Q: The target is a DUF4258 domain-containing protein from Campylobacterales: MKYKLTGHAIDVMTSRGITIEWIERAVESPSFHTSISDFEEHFFKTIEEVSNWCLKVVVNPTSMKIVTAYFDRNMRKKGCKDEN

The starting design is a 94-residue minibinder: MSLEELKKKLNPSQRRFLERFLEIYEENRRIAKERGLSQDEFEEMMYEEIKREMRDEIKKLPPEEKTPEAEDDFYIIFMPAMSLLEIEERRRSQ

Predicted structure:
């Protein structure tokens, strides 16, 4: 994985039970991703181990760092994909 | 995007956090230069201080906004602000 974990990302991975493997899946093979700005990109991935919940990973592509990660309820309702 | 554009998007709690972050950044950058700290050491200092500031702002939120994910909202603000300041810092160092 080309991104480095921030201290916050490590803390929330621990408290939320999110593994580095799931982070890697999301950033390397996302179900869906979108760029918000030069400093913020969102990656989404269904995680089979957790009932196909939608993992959201927030990245700063300028600093090449993982900012945070959590399971996104809104994207789960949308099937972890961009709705038209 | 500029810091002024970022500030326009913020609610009062987020704006107080950003203002406090800017003060902390300037002081910690001064300390890092004085002591010759690496960028990684500087960033660790920033994270530890910012973590306390986020918790303080979360305590002031209405009960319905005190979710486990509330820190992420502040972190999403912190990271763009940090990147903007680091770009300016590189220019000064040249």
């Amino acid at each position: 994985m080309k991104y480095k974990l921030t201290g916050h990302a490590i803390d929330v991975m621990t408290s939320r039970g999110i593994t580095i493997e799931w982070i890697e899946r999301a950033v390397e093979s996302p179900s869906f991703h979108t760029s918000i700005s030069d400093f913020e990109e969102h990656f989404f991935k269904t995680i089979e181990e957790v009932s196909n919940w939608c993992l959201k990973v927030v990245v700063n592509p300028t600093s090449m760092k993982i900012v945070t990660a959590y399971f996104d309820r809104n994207m789960r309702k949308k099937g972890c994909k961009d709705e038209n | 995007m500029s810091l002024e554009e970022l500030k326009k998007k913020l609610n009062p709690s987020q704006r107080r956090f950003l203002e406090r972050f800017l003060e902390i950044y300037e002081e910690n950058r001064r300390i890092a230069k004085e002591r010759g700290l690496s960028q990684d050491e500087f960033e660790e200092m920033m994270y530890e201080e910012i973590k306390r500031e986020m918790r303080d702002e979360i305590k002031k939120l209405p009960p319905e906004e005190k979710t486990p994910e509330a820190e992420d909202d502040f972190y999403i603000i912190f990271m763009p602000a940090m990147s903007l300041l680091e770009i300016e810092e590189r220019r000064r160092s040249q």

Where do they meet?

A: The binder's third and fourth helices face a site that includes the target's helical His8, Asp11 and Arg16, strand residues Asn60, Lys65, Val67 and Tyr70, and a loop bearing Phe39. All structures and outcomes here are computed, not measured. Each variant is compared with the parent, the best design so far.

Q: Binder Glu71 grazes target His8, and Tyr75 rests against target His8 and Val67. Is complex formation favoured or disfavoured by glutamate 71 to leucine with tyrosine 75 to arginine?

A: Disfavoured, in the prediction. No reliable bound arrangement emerges, so contacts cannot explain it, though losing an aromatic ring may contribute.

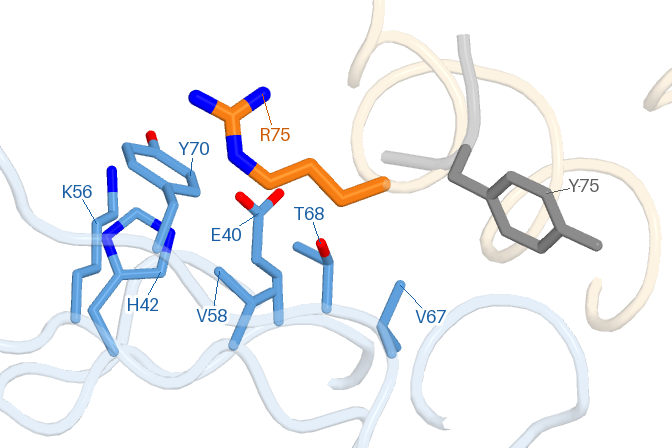
Tyrosine 75 to arginine near target Val67 and Tyr70, with the old side chain gray, the new one orange and target residues blue. Each close-up shows one of several predicted models, with close polar atoms joined by dashes; the description keeps to bonds found in a majority of the models.

Q: Binder Lys51 forms a salt bridge with target Asp11. Is the lysine 51 to histidine variant a stronger binder?

A: No, it is predicted to be weaker, and its placement is uncertain. Histidine, shorter and mostly uncharged, probably cannot replace that bridge.

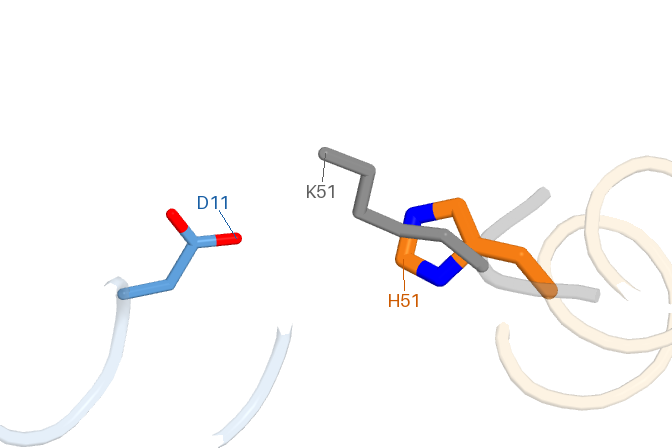
Lysine 51 to histidine beside target Asp11.

Q: Binder Glu69 lies against target Tyr70. Might the glutamate 69 to glutamine variant bind more poorly?

A: No; similar binding is expected, and the parent stays. Glutamine keeps the contact, which apparently needs no charge.

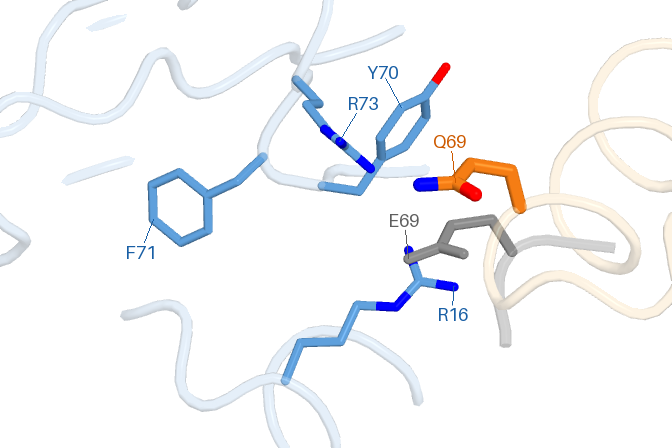
Glutamate 69 to glutamine near target Arg16 and Tyr70.

Q: Binder Met54 has no steady target contact, while Leu84 touches target Phe39. Do methionine 54 to isoleucine and leucine 84 to isoleucine favour or disfavour the complex?

A: They are predicted to favour it, and both carry forward. Ile54 makes no steady contact either, and Ile84 still meets Phe39. Binder Tyr47 gains a hydrogen bond to the target's His8 backbone, while binder Pro68 loses its backbone bond to target Arg16. The helices may settle differently, but neither substitution can be credited alone.

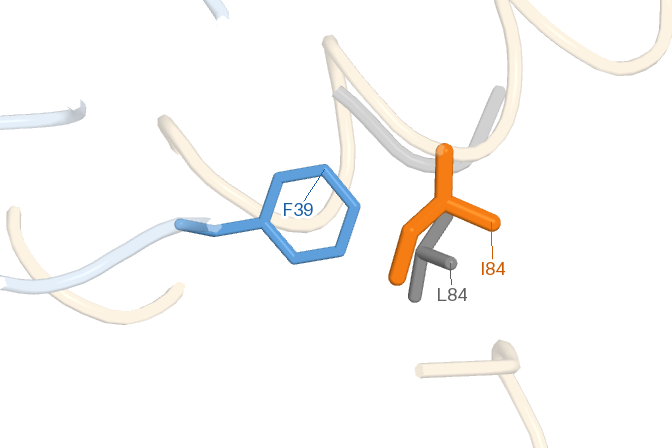
Leucine 84 to isoleucine beside target Phe39.

Q: Pro80, in the binder's fourth helix, also touches target Phe39. Does proline 80 to alanine make a stronger binder?

A: Yes, far stronger by prediction, and this becomes the parent. Ala80 keeps the contact, although binder Met79 loses touch with target Thr6 and Lys65. The contacts don't explain the gain; plausibly, alanine restores a helical backbone hydrogen bond that proline cannot donate.

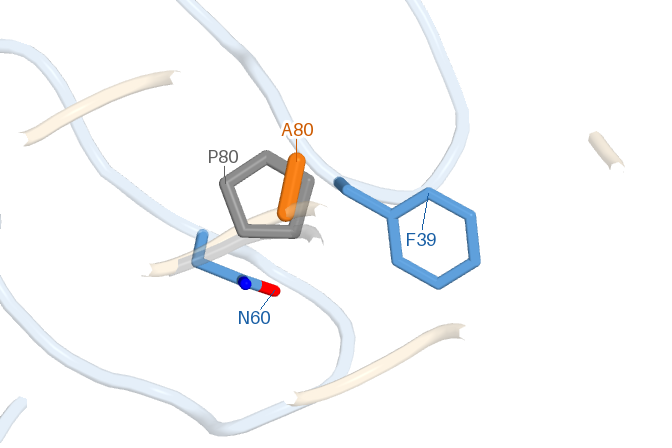
Proline 80 to alanine near target Phe39 and Asn60.

Q: Binder Glu43 makes a salt bridge with target Lys65. Might glutamate 43 to aspartate weaken binding?

A: No; predicted binding is similar, and the parent is kept. The shorter aspartate has no steady target contact, suggesting this bridge is dispensable.

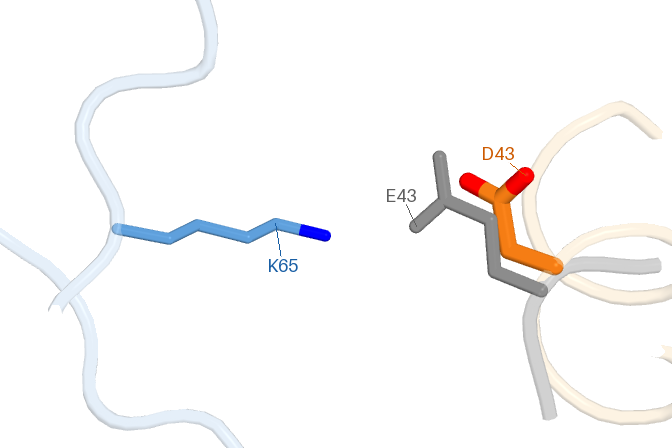
Glutamate 43 to aspartate beside target Lys65.

Q: Binder Ile76 sits against target Glu40 and Val58. Binder Met79 touches target Val67, and its backbone hydrogen-bonds to target Asn60. Is the complex favoured or disfavoured by isoleucine 76 to glutamate with methionine 79 to asparagine?

A: Strongly disfavoured, as modelled. Glu76 still meets Val58 but brings its negative charge close to Glu40. Asn79 keeps Val67 and loses the Asn60 bond, while binder Tyr47 gains one to the target's Gly7 backbone. Charge repulsion and burial of polar groups against valines could both contribute.

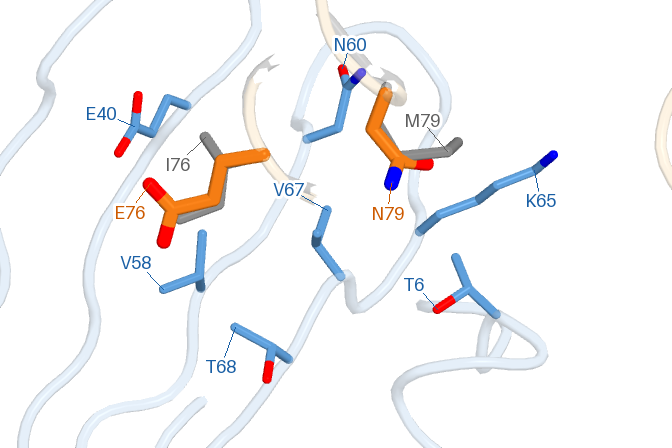
Isoleucine 76 to glutamate and methionine 79 to asparagine near target Glu40, Val58, Asn60 and Val67.

Q: Binder Glu71 now rests on target His8, and Ile87 on target Phe39. Do glutamate 71 to serine and isoleucine 87 to asparagine strengthen binding?

A: No, predicted binding is weaker, although binder Pro68 regains its bond to target Arg16. Ser71 only skims His8, and Asn87 hardly reaches target Phe39 and Thr62. Thinner hydrophobic cover on Phe39 is a plausible cause, but the two effects aren't separated.

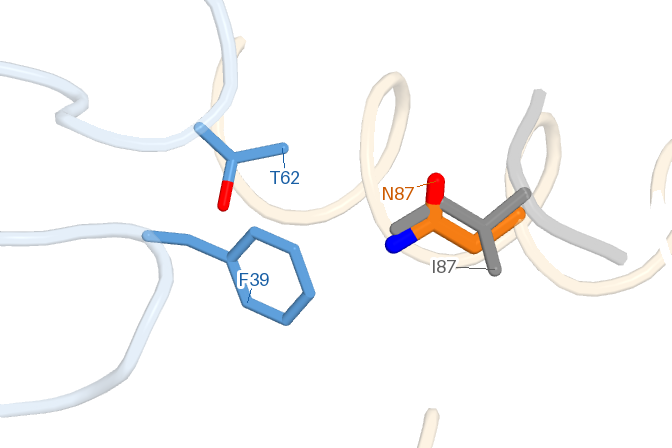
Isoleucine 87 to asparagine near target Phe39 and Thr62.

Q: Binder Ala70 has no steady target contact, and Met79 meets target Val67 and Asn60. Might alanine 70 to valine with methionine 79 to tyrosine bind more poorly?

A: No; better binding is expected, and both join the parent. Val70 has no steady contact either. Tyr79 keeps methionine's contacts, adds target Thr6 and His8, and hydrogen-bonds to the His8 backbone. Binder Tyr47 gives up its bond to that backbone, and binder Glu71 leaves His8. Binder Asp40, Tyr47 and Pro68 gain contacts with target Lys65, Asp11 and Tyr70, respectively. The new ring and hydroxyl may explain the gain, though valine could contribute.

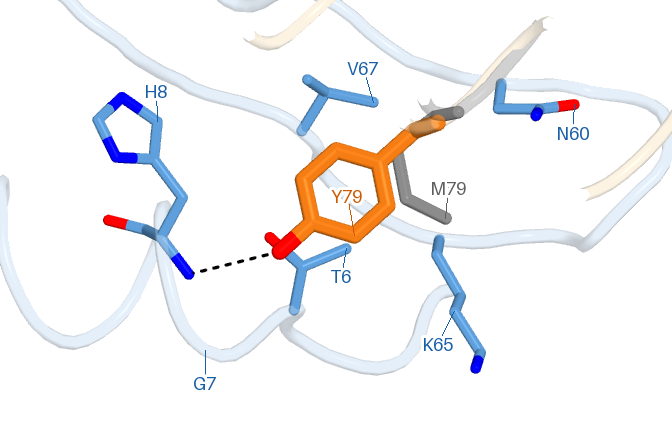
Methionine 79 to tyrosine near target Thr6, His8, Asn60 and Val67.

Q: Binder Glu69 touches target Tyr70, and Glu71 now forms a salt bridge with target Arg16. Do glutamate 69 to asparagine and glutamate 71 to arginine favour or disfavour the complex?

A: Neither; predicted formation is about the same, so the parent stands. Asn69 keeps Tyr70, while Arg71 loses the bridge and just brushes target His8. Neither negative charge seems essential.

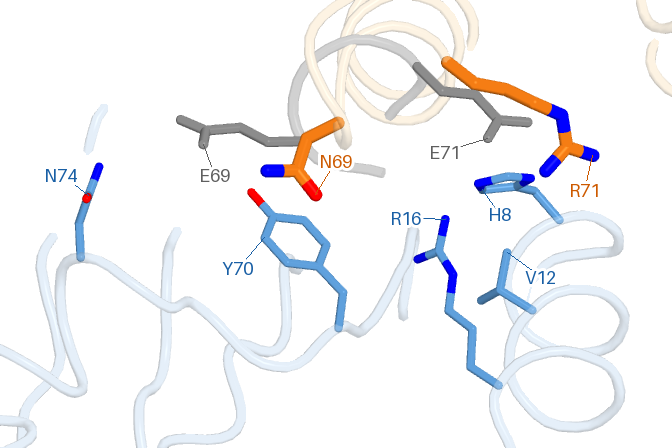
Glutamate 69 to asparagine and glutamate 71 to arginine near target His8, Arg16 and Tyr70.

Q: Binder Tyr47 covers target Gly7, His8 and Asp11, hydrogen-bonding to the last; binder Glu53 has no steady target contact. Does tyrosine 47 to leucine with glutamate 53 to proline bind more strongly?

A: No, it is predicted to bind about as well, and neither is kept. Leu47 touches only Gly7, and Pro53 has no steady contact. The contacts don't explain why both the smaller side chain and a helical proline are tolerated.

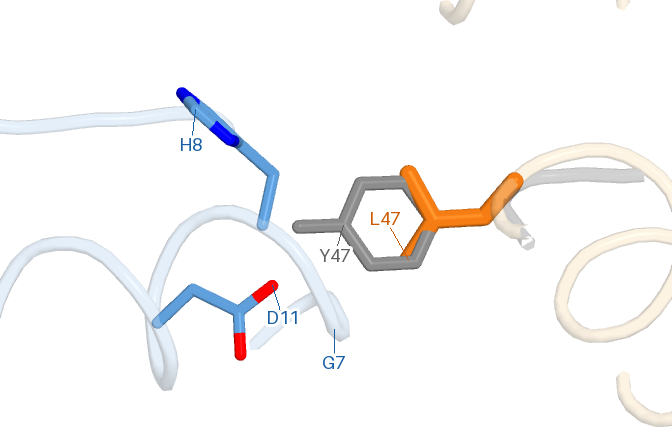
Tyrosine 47 to leucine near target Gly7, His8 and Asp11.

Q: Binder Tyr47 and Tyr79 both touch target His8, and hydrogen-bond to target Asp11 and the His8 backbone, respectively. Might tyrosine 47 to tryptophan with tyrosine 79 to phenylalanine bind more poorly?

A: Yes, poorer binding is expected. Trp47 retains target Gly7 and His8, and Phe79 retains target Thr6, Val67 and Asn60, but both of those hydrogen bonds vanish. So do the salt bridges from binder Asp40, Glu43 and Lys51. The missing hydroxyl at 79 or the extra bulk at 47 may be responsible.

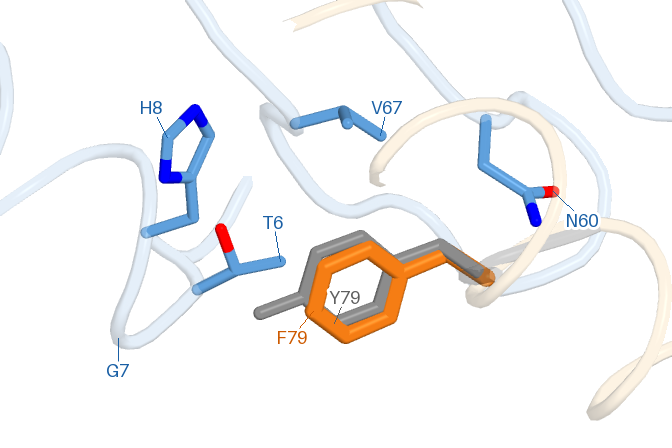
Tyrosine 79 to phenylalanine near target Thr6, His8 and Val67.

Q: Binder Asp40 pairs with target Lys65, while Tyr79 reaches target His8. Is the complex favoured or disfavoured by aspartate 40 to serine with tyrosine 79 to methionine?

A: Disfavoured, as computed. Ser40 has no steady target contact, and Met79 holds target Thr6, Val67 and Asn60 but loses His8. This again suggests that reaching His8 helps, though the lost salt bridge may also matter.

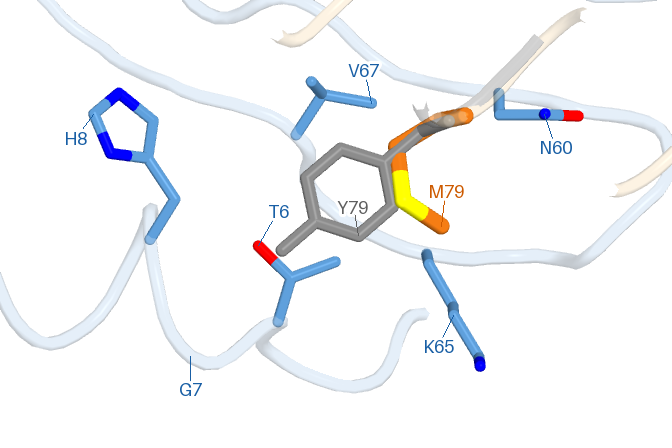
Tyrosine 79 to methionine near target Thr6, His8 and Val67.

Q: Binder Pro68 leans on target Tyr70. Is the proline 68 to leucine variant a stronger binder?

A: No, predicted binding is comparable, and proline stays. Leu68 lies against target Arg16 instead, and binder Glu71 loses its bridge to that arginine. The changes may roughly cancel.

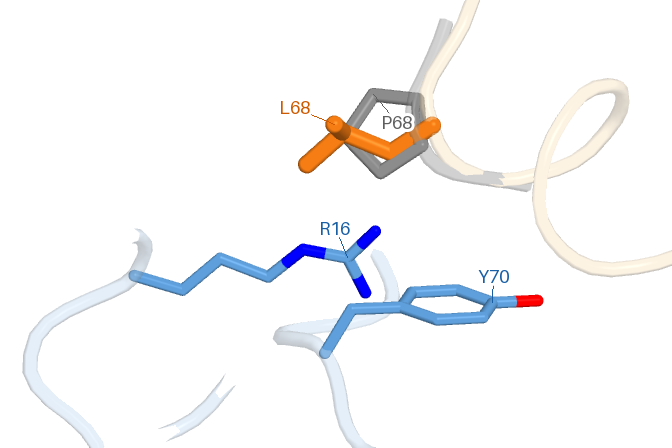
Proline 68 to leucine near target Arg16 and Tyr70.

Q: With binder Tyr47 lying across target Gly7, His8 and Asp11, might tyrosine 47 to lysine weaken binding?

A: Yes, much poorer binding is expected. Lys47 makes no steady contact, even with the oppositely charged Asp11, and binder Asp40, Pro68 and Glu71 lose contacts too. Since the leucine variant is tolerated, this position probably needs nonpolar packing more than the ring itself.

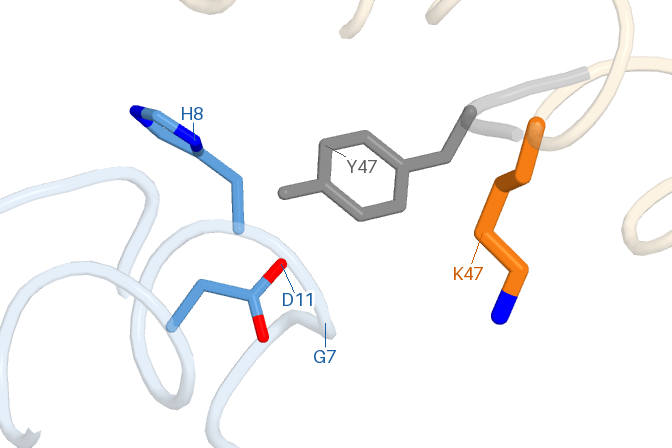
Tyrosine 47 to lysine near target Gly7, His8 and Asp11.

Q: Binder Asp72 hydrogen-bonds to target His8 and Thr68, forms a salt bridge with target Arg16 and touches target Tyr70. Does aspartate 72 to glutamate favour or disfavour the complex?

A: Neither; predicted formation is essentially unchanged, and the parent remains. Glu72 preserves these interactions and adds packing against His8, while binder Pro68 and Glu71 lose contacts. The site seems to accept a carboxylate at either length.

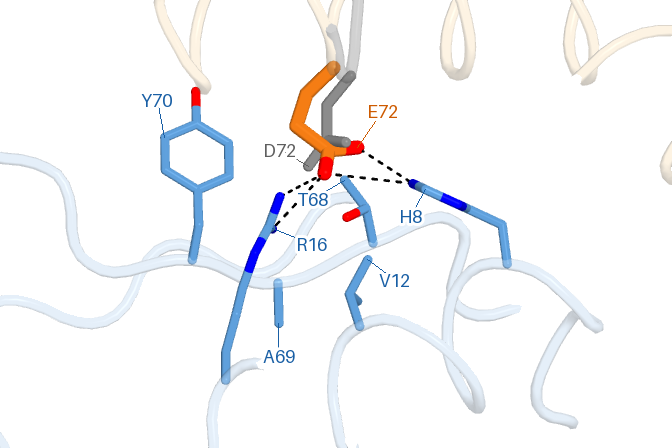
Aspartate 72 to glutamate near target His8, Arg16, Thr68 and Tyr70.

Q: Which design comes out best overall?

A: The one combining methionine 54 to isoleucine, alanine 70 to valine, methionine 79 to tyrosine, proline 80 to alanine and leucine 84 to isoleucine. It is predicted to bind far better than the start, with a confidently modelled interface.

Its sequence is: MSLEELKKKLNPSQRRFLERFLEIYEENRRIAKERGLSQDEFEEMMYEEIKREIRDEIKKLPPEEKTPEVEDDFYIIFYAAMSILEIEERRRSQ

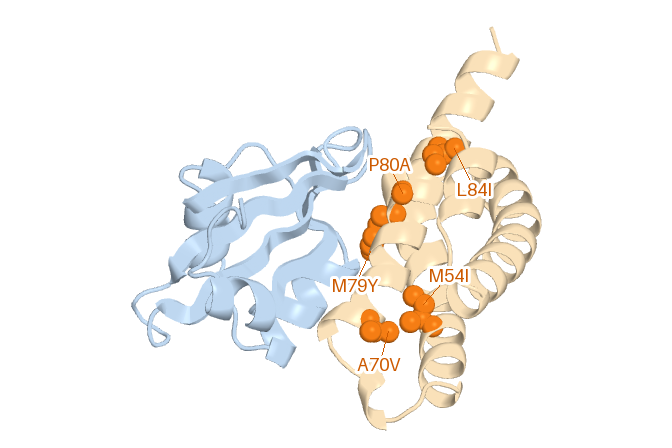
The final complex, with the target pale blue, the binder pale orange and side chains that differ from the start as orange spheres.

Q: What does this target want from a binder?

A: The predictions favour a fourth helix with alanine rather than proline at 80, the clearest single gain, and hydrophobic side chains at 84 and 87 around target Phe39. Paired substitutions point to a nonpolar residue at 76, against target Val58, and tyrosine at 79, reaching target His8. Either acidic residue at 72 serves target His8, Arg16 and Thr68. On the binder's third helix, they favour lysine at 51 opposite target Asp11, and tyrosine or leucine at 47 over target Gly7.

Binder positions 43, 68 and 69 appear more forgiving. The predictions argue against lysine at 47 and histidine at 51 and, less directly, against arginine at 75, a negative charge at 76 beside target Glu40, and asparagine at 79 or 87.